A nanobody against a gammaproteobacterial AB hydrolase-1 domain

A glutamate on a surface loop, right after a proline, is the landmark of this site, offering a negative charge beside a small nonpolar ring. It belongs to an AB hydrolase-1 domain-containing protein from Gammaproteobacteria, and the binder is a nanobody of 113 residues. All structures here are computed, and every binding outcome is judged from those models without any measurement.

The target, possibly one domain of a longer protein: MKRTVVLLHGLWMPGLAMHWLAGRLQAAGYDTEVFSYLSVADGPDRAVQALVDKIGTREVDLVAHSLGGLIAMQALREATHLKVGRLVCIGAPLGGSGAASGLLRLPMAALLLGQSAALLREGFPEWTGAAEVGAIAGSVPHGLGALFAGFAGEHDGTVAVDETRLAGLKDHVVIPASHSGLLFSALAAEQTVAFLSTGRFAGQGA

The starting nanobody, numbered sequentially along its chain: DVQLQASGGGSVQAGGSLRLSCVASQNLSSFFAMGWYRQVPGSQRERVALIRRRKIHYAGSVEGRFTISRDNAKNSIYLQMNNLKPEDSAVYYCRAVNYRDYWGQGTQVTVSS

In silico complex, binder last:
């Protein structure tokens, strides 16, 4: 039996942004639910608790874009009773966002990041939980992130590939897409399905 | 493949200091994260200190007492441990991470009362 997949959107995005990817997962035989939260107005604690409540006692998988990946990981760290098998993080700055750090230096700019500014800036040191976590990074540099972060390597225009890496991930893949483009990439959808079904991205294993 | 050789462990009285060293068999720039972990028999291995590019993460129990550093020219990372306590006694392992997760052999630290 395939677990239900709960999808989390990123900063400044409504839950509807996940609709195309959810449709691709449904075509692959997954039941899906889109989790919506107020990415600017909600603090991480409220979004985390709402996600914990939504999952309840069910066994699920998670797919999360950008900030949504940080919310999902925080929930798994805080609520160890959750039965999450696999988490796919798409364009998520799991180790902290240089673009968010740069933006926070500007007057009034903290309002754009909202209550999640600290989480975006800091990320996590590593992953040690039971869920298998895979990360998909984009390498097409379209976006405004470079204005606020001096990217030294590949990036998706908002999040550097290095920012999506984290000690303890089960797998990591880079694909040619921009930050928002990841949500509408056939390759990202295919890699998401591969990880949810096998615990690895396609073309990564021996 | 990548090899990590940890050294510098030993016995010391509470309040003392030790410095651990870990030499990698290849350039440290090839890793996105490097750090020190410790394990007491019967427990899970726990993070002590981790360097991730521009950020350093310490366990709360060692913050202010331990300092992690790196020397790229010597392919080495270090853990300076000051004001040691009996509860710091453990086997200390160095770790380096790129597309794979590499661990050193470990070095014993014993802190007596």
């Amino acid at each position: 039996m395939k677990r239900t997949v709960v999808l989390l959107h990123g900063l400044w995005m409504p839950g509807l942004a996940m609709h195309w990817l959810a449709g691709r997962l449904q075509a692959a035989g997954y039941d899906t639910e889109v989790f919506s939260y107020l990415s600017v107005a909600d603090g991480p604690d409220r979004a985390v608790q709402a996600l914990v409540d939504k999952i309840g006692t069910r066994e699920v998988d998670l797919v999360a874009h950008s900030l949504g990946g940080l919310i999902a990981m925080q929930a798994l760290r805080e609520a160890t009773h959750l039965k999450v098998g696999r988490l796919v993080c798409i364009g998520a700055p799991l180790g902290g966002s240089g673009a968010a750090s740069g933006l926070l230096r500007l007057p009034m700019a903290a309002l754009l990041l909202g209550q999640s500014a600290a989480l975006l800036r800091e990320g996590f040191p590593e992953w040690t939980g039971a869920a298998e976590v895979g990360a998909i990074a984009g390498s097409v540099p379209h976006g405004l992130g470079a204005l606020f972060a001096g990217f030294a390597g590949e990036h998706d225009g908002t999040v550097a590939v290095d920012e999506t890496r984290l000690a303890g991930l089960k797998d990591h893949v880079v694909i040619p897409a921009s930050h928002s483009g990841l949500l509408f990439s056939a390759l990202a959808a295919e890699q998401t399905v591969a990880f949810l079904s096998t615990g690895r991205f396609a073309g990564q294993g021996a | 493949d990548v090899q990590l050789q940890a050294s510098g462990g030993g016995s010391v009285q509470a309040g003392g200091s030790l410095r651990l060293s870990c030499v990698a068999s290849q350039n440290l720039s090839s890793f996105f994260a490097m750090g020190w972990y410790r394990q007491v028999p019967g427990s899970q291995r726990e993070r002590v200190a981790l360097i991730r590019r521009r950020k350093i993460h310490y366990a709360g129990s060692v913050e202010g007492r331990f300092t992690i550093s790196r020397d790229n020219a010597k392919n080495s990372i270090y853990l300076q441990m000051n004001n040691l306590k009996p509860e710091d006694s453990a086997v200390y392992y160095c770790r380096a991470v790129n597309y794979r997760d590499y661990w050193g052999q470990g070095t014993q630290v014993t802190v007596s009362s």

In the starting model, the target's E126 forms salt bridges with the binder's R47 and R95 and a hydrogen bond with its Y37. The neighbouring target residue, P125, lies against the binder's R47, L50 and H57. From CDR2, R52 and K55 hydrogen-bond to the target's backbone, while F32 in CDR1 and V97 in CDR3 cover parts of the target loop from R165 to A167. Each mutant adds one substitution to the current lead, which at first is this starting design.

For R to Q at position 95, in CDR3, the predicted outcome is a loss of binding relative to the starting design. The arginine pairs with the target's E126, and with glutamine the nanobody has no reliable placement on the target. Glutamine can still donate hydrogen bonds, but it is shorter and neutral, so it probably cannot stand in for that salt bridge. The arginine stays.

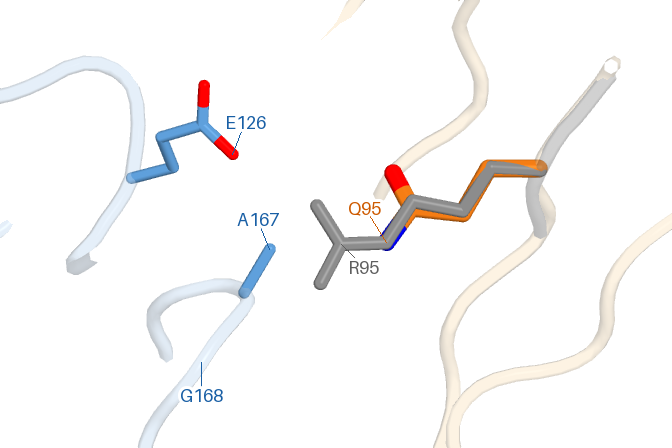
R to Q at position 95, overlaid on the earlier design's pose near target E126, A167 and G168, with the old side chain gray, the new one orange and target residues blue. Throughout, dashed lines are the polar contacts of just the one model drawn; some don't hold up in repeat predictions, and the text doesn't count them.

The mutant with R to K at position 54, in CDR2, is probably indistinguishable from the current lead in predicted binding. Neither side chain makes a persistent contact with the target in these models. The charge is preserved and there is no evident interaction to lose, which would explain the indifference. The substitution is not carried forward.

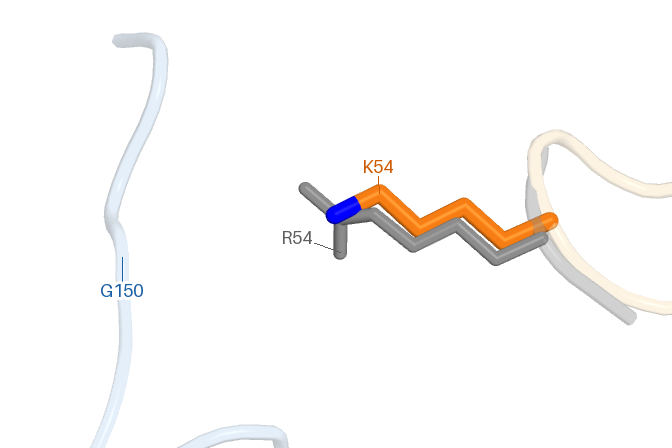
R to K at position 54, beside target G150.

With Y to N at position 99, in CDR3, the nanobody is predicted to outperform the current lead. The tyrosine has no stable partner on the target, whereas the asparagine forms a hydrogen bond with the target's R165. A small polar amide suits the surroundings of an arginine, and it may find a geometry that the long, rigid tyrosine cannot. This mutant becomes the current lead.

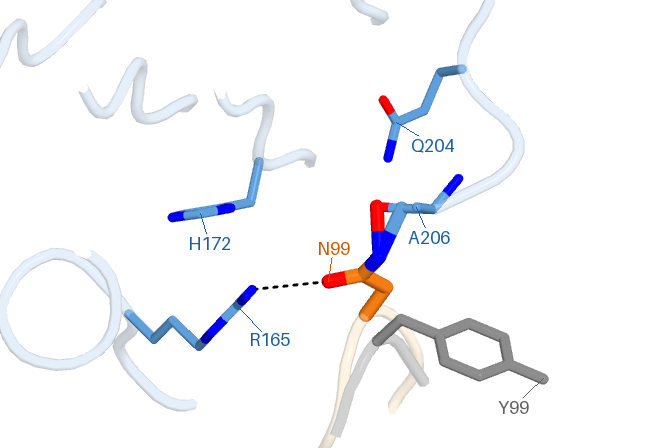
Y to N at position 99, with target R165, H172, Q204 and A206.

Next is V to T at position 97, also in CDR3, and computed affinity worsens sharply. The valine rests against the target's A167, but the threonine mutant finds no dependable binding arrangement. The two side chains are almost the same shape, differing by a hydroxyl in place of a methyl. That points to polarity as the problem, since an alanine side chain offers a hydroxyl nothing in return for the water it gives up. Valine is kept.

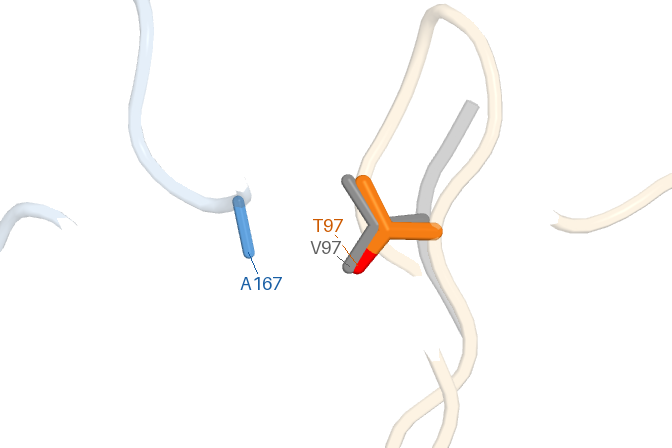
V to T at position 97, next to target A167.

After H to K at position 57, in CDR2, the predicted affinity is much lower. The histidine lies against the target's P125, and with lysine the model no longer settles on a convincing complex. A flat ring makes a good partner for proline. A flexible chain ending in a charge presumably gives that surface a poorer cover, and the histidine remains.

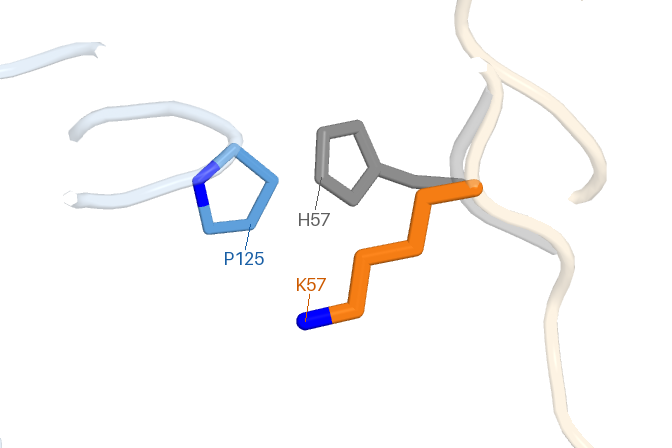
H to K at position 57, overlaid on the earlier design's pose near target P125.

For R to K at position 52, in CDR2, the modelled result is a large loss against the current lead. Here the arginine sits against the target's G95 and hydrogen-bonds to the backbone of its R165. The lysine mutant cannot be placed with confidence. Charge is unchanged, so the likely requirement is arginine's reach and its flat guanidinium group, which presents hydrogen-bond donors to backbone carbonyls in a way that lysine's amine cannot copy. The lead is unchanged.

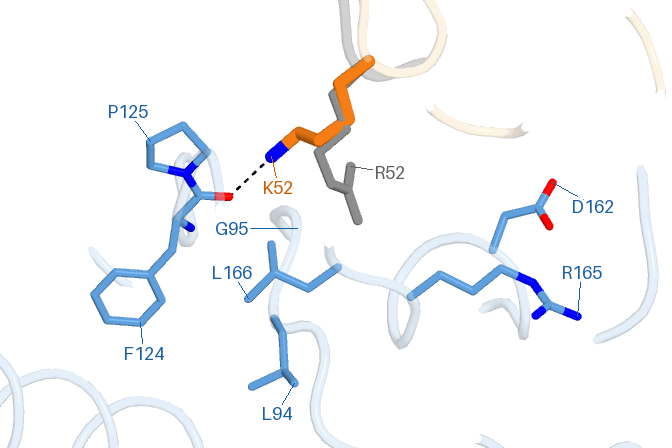
R to K at position 52, among target L94, G95, F124, P125, D162, R165 and L166.

The mutant with R to K at position 95 is expected to bind far more loosely than the current lead. The arginine's salt bridge to the target's E126 gives way to a complex with no well-defined orientation. Lysine retains the positive charge that glutamine removes, yet it does not hold the interface either. I infer that the length and forked geometry of arginine matter for meeting this carboxylate, and it stays in place.

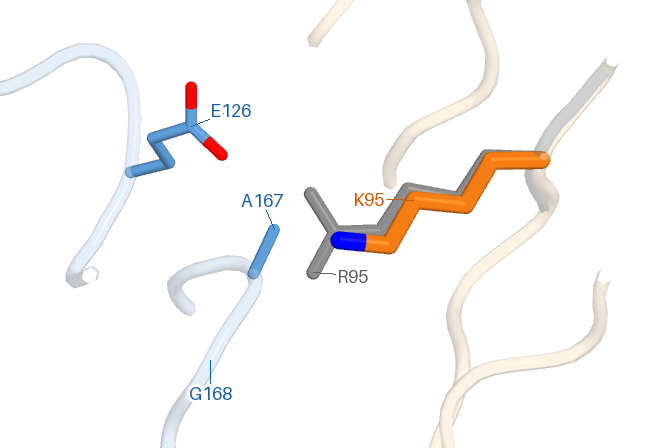
R to K at position 95, overlaid on the earlier design's pose near target E126, A167 and G168.

Carrying R to Q at position 53, in CDR2, the nanobody roughly matches the current lead in predicted binding. The arginine lies along the target's D162, a helix residue, and forms a salt bridge with it. Glutamine only grazes that aspartate. Losing the ion pair costs nothing obvious, perhaps because solvent competes for it, so a salt bridge in a model need not be one that matters. The substitution is not adopted.

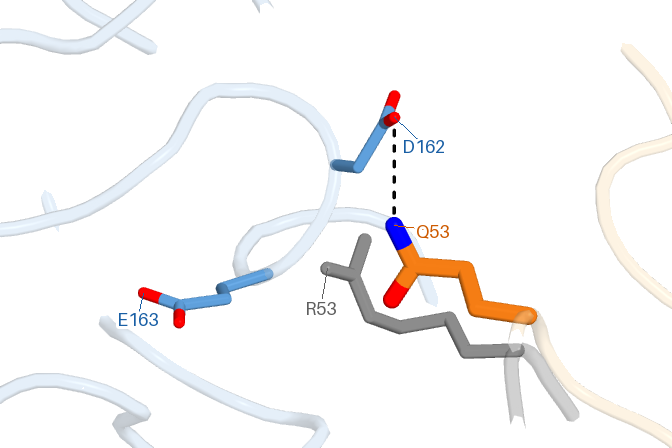
R to Q at position 53, with target D162 and E163.

Then comes F to L at position 32, in CDR1, and predicted affinity falls steeply. The phenylalanine spreads across the target's R165, L166 and A167, while the leucine mutant yields no trustworthy model of the complex. Leucine is still hydrophobic, but it is smaller and branched. This stretch of loop seems to need a broad, flat face, so the phenylalanine is retained.

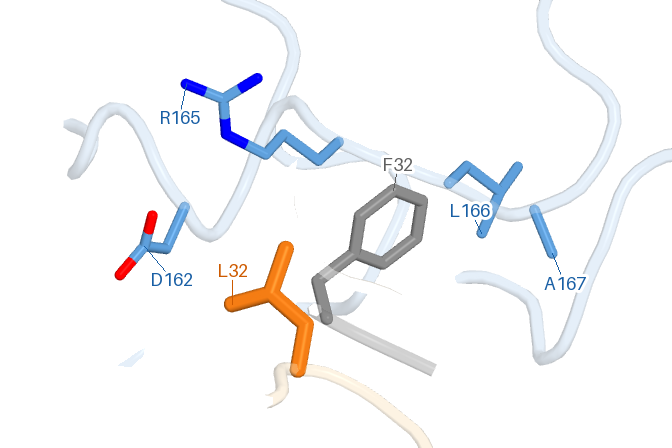
F to L at position 32, with target D162, R165, L166 and A167.

After R to Q at position 95, now made in the lead that carries N99, the computed affinity is far lower. As before, the arginine's ion pair with the target's E126 is removed and no reliable bound position emerges. The drop is larger this time, though it is taken from a better lead. Evidently the asparagine at 99 cannot make up for the missing arginine, and the mutant is set aside.

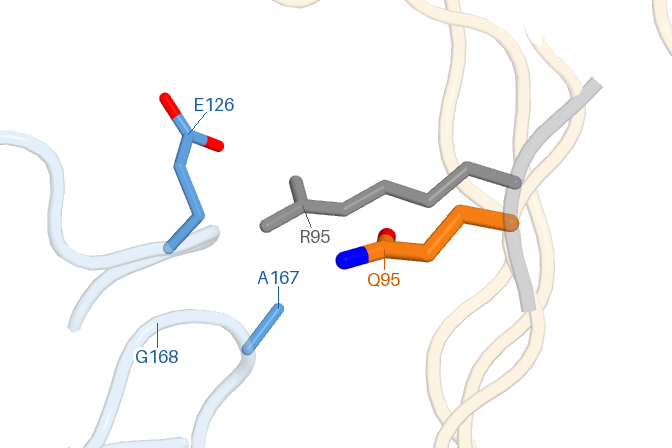
R to Q at position 95 in the N99 background, with target E126, A167 and G168.

For R to W at position 95, the predicted outcome is a heavy loss compared with the current lead. Once the arginine that bridges to the target's E126 is replaced, the nanobody's placement is again uncertain. Tryptophan is large and has a hydrogen-bond donor, but it is rigid and uncharged. Together with glutamine and lysine, it suggests that this position needs arginine's charge and shape at once. The lead keeps R95.

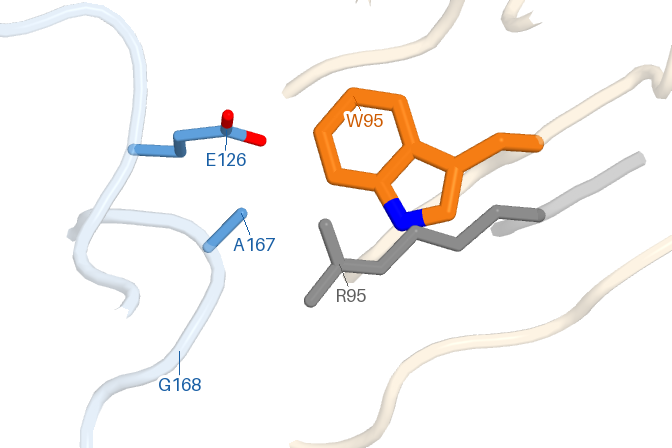
R to W at position 95, with target E126, A167 and G168.

The mutant with F to S at position 32 is predicted to be much looser than the current lead. Serine removes the ring that covers the target's R165, L166 and A167, and no credible docked arrangement remains. A small polar side chain would leave that surface largely bare. This fits the leucine result and strengthens the case for a large aromatic, so phenylalanine stays.

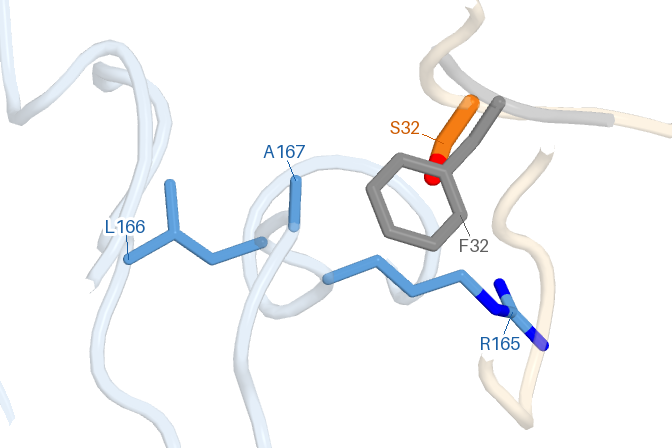
F to S at position 32, with target R165, L166 and A167.

With L to F at position 50, in CDR2, the nanobody underperforms the current lead in modelled binding. In this lead the leucine only brushes the target's P125 and E126, whereas phenylalanine makes fuller contact with P125. The contacts do not explain the loss. The ring might crowd the binder residues gathered around the proline and glutamate, but that is a guess. Leucine is kept.

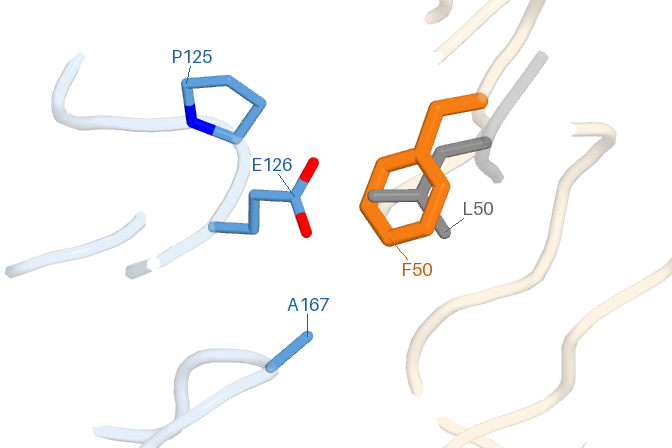
L to F at position 50, with target P125, E126 and A167.

Next is R to A at position 53, and predicted affinity is about maintained. The arginine's salt bridge and side-chain contact with the target's D162 both disappear, and alanine makes no lasting contact of its own. This agrees with the glutamine mutant in suggesting that the arginine contributes little on balance. With no gain, the lead stays as it is.

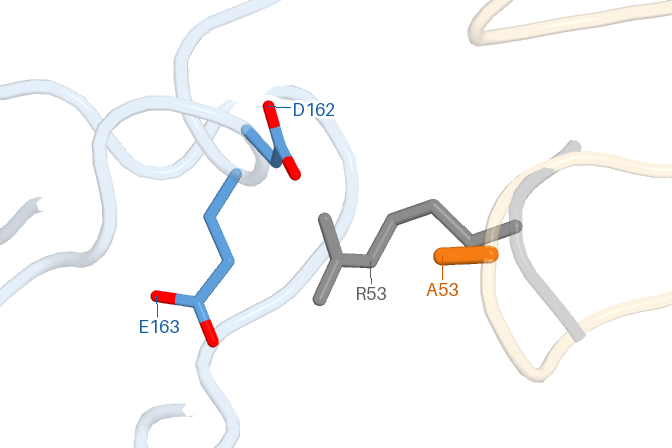
R to A at position 53, with target D162 and E163.

After R to Y at position 53, the predicted affinity is higher. Tyrosine keeps the close contact with the target's D162 and exchanges the salt bridge for a hydrogen bond. Since arginine, glutamine and alanine all fare alike, the gain plausibly comes from a rigid ring settling against this helix. Elsewhere, the binder's N99 loses its hydrogen bond to the target's R165, so that bond is apparently dispensable here. This mutant, with both N99 and Y53, becomes the current lead.

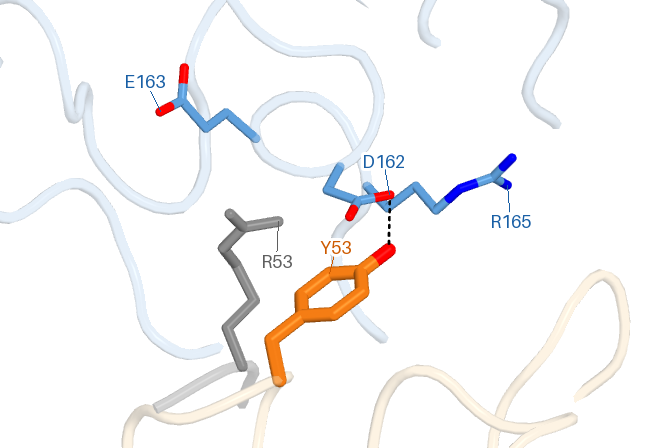
R to Y at position 53, with target D162, E163 and R165.

For F to W at position 32, the modelled outcome is a gain over the current lead. Phenylalanine covers the target's R165, L166 and A167. Tryptophan keeps R165 but trades the others for L169 and the strand residue H172. Its larger ring probably extends the flat packing that leucine and serine cannot supply.

CDR2 adjusts as well. The binder's R52 gains a hydrogen bond to the backbone of target G95, while its K55 loses one there. Its R54 now bonds to the backbone of target A149, and Y53 gives up its hydrogen bond to D162 while gaining contact with E163. The benefit may therefore be spread beyond the new ring itself. The tryptophan is carried forward.

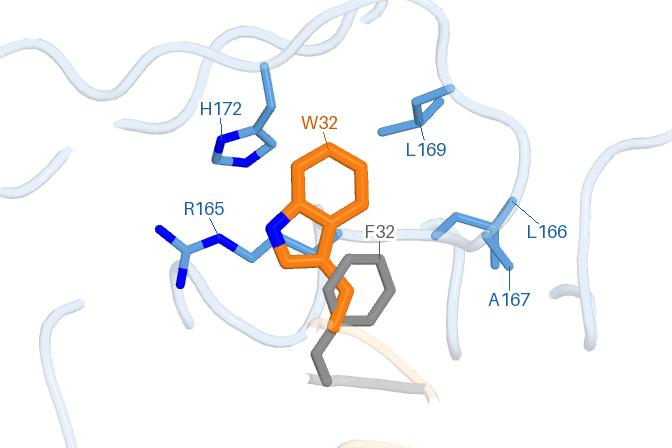
F to W at position 32, with target R165, L166, A167, L169 and H172.

That mutant is the best design of the run, combining Y to N at position 99, R to Y at position 53 and F to W at position 32. It is predicted to bind far better than the starting nanobody, although confidence in its modelled interface is only moderate.

The final sequence: DVQLQASGGGSVQAGGSLRLSCVASQNLSSFWAMGWYRQVPGSQRERVALIRYRKIHYAGSVEGRFTISRDNAKNSIYLQMNNLKPEDSAVYYCRAVNNRDYWGQGTQVTVSS

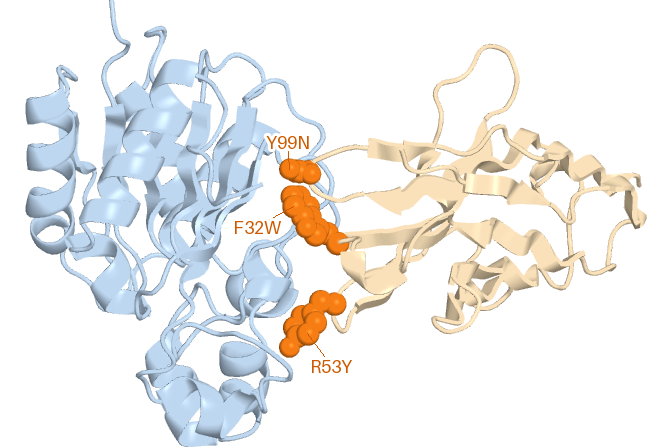
The whole final complex, with the target pale blue, the binder pale orange and the side chains that differ from the start as orange spheres.

What the predictions favor against this target is an arginine at binder position 95 to meet E126, accompanied by the framework residues Y37 and R47, which are not varied here. They favor another arginine at 52, bonding to the target's backbone at G95, D162 and R165. Position 32 wants a large aromatic, with tryptophan the best tried, against the target's R165, L169 and H172. Histidine at 57 suits the target's P125, and nonpolar valine at 97 suits its A167.

Position 53 is more forgiving and does best with tyrosine lying along the target's A160, D162 and E163. Asparagine is preferred to tyrosine at 99, although its hydrogen bond does not persist. Position 54 tolerates lysine early on, but that comparison precedes the arginine's backbone bonds to the target's A149 and G150 in the final model.

The predictions argue against lysine as a substitute for arginine at 52 or 95, and against neutral residues at 95. They also disfavor a smaller side chain at 32, a hydroxyl at 97, lysine in place of the ring at 57, and the extra bulk of phenylalanine at 50.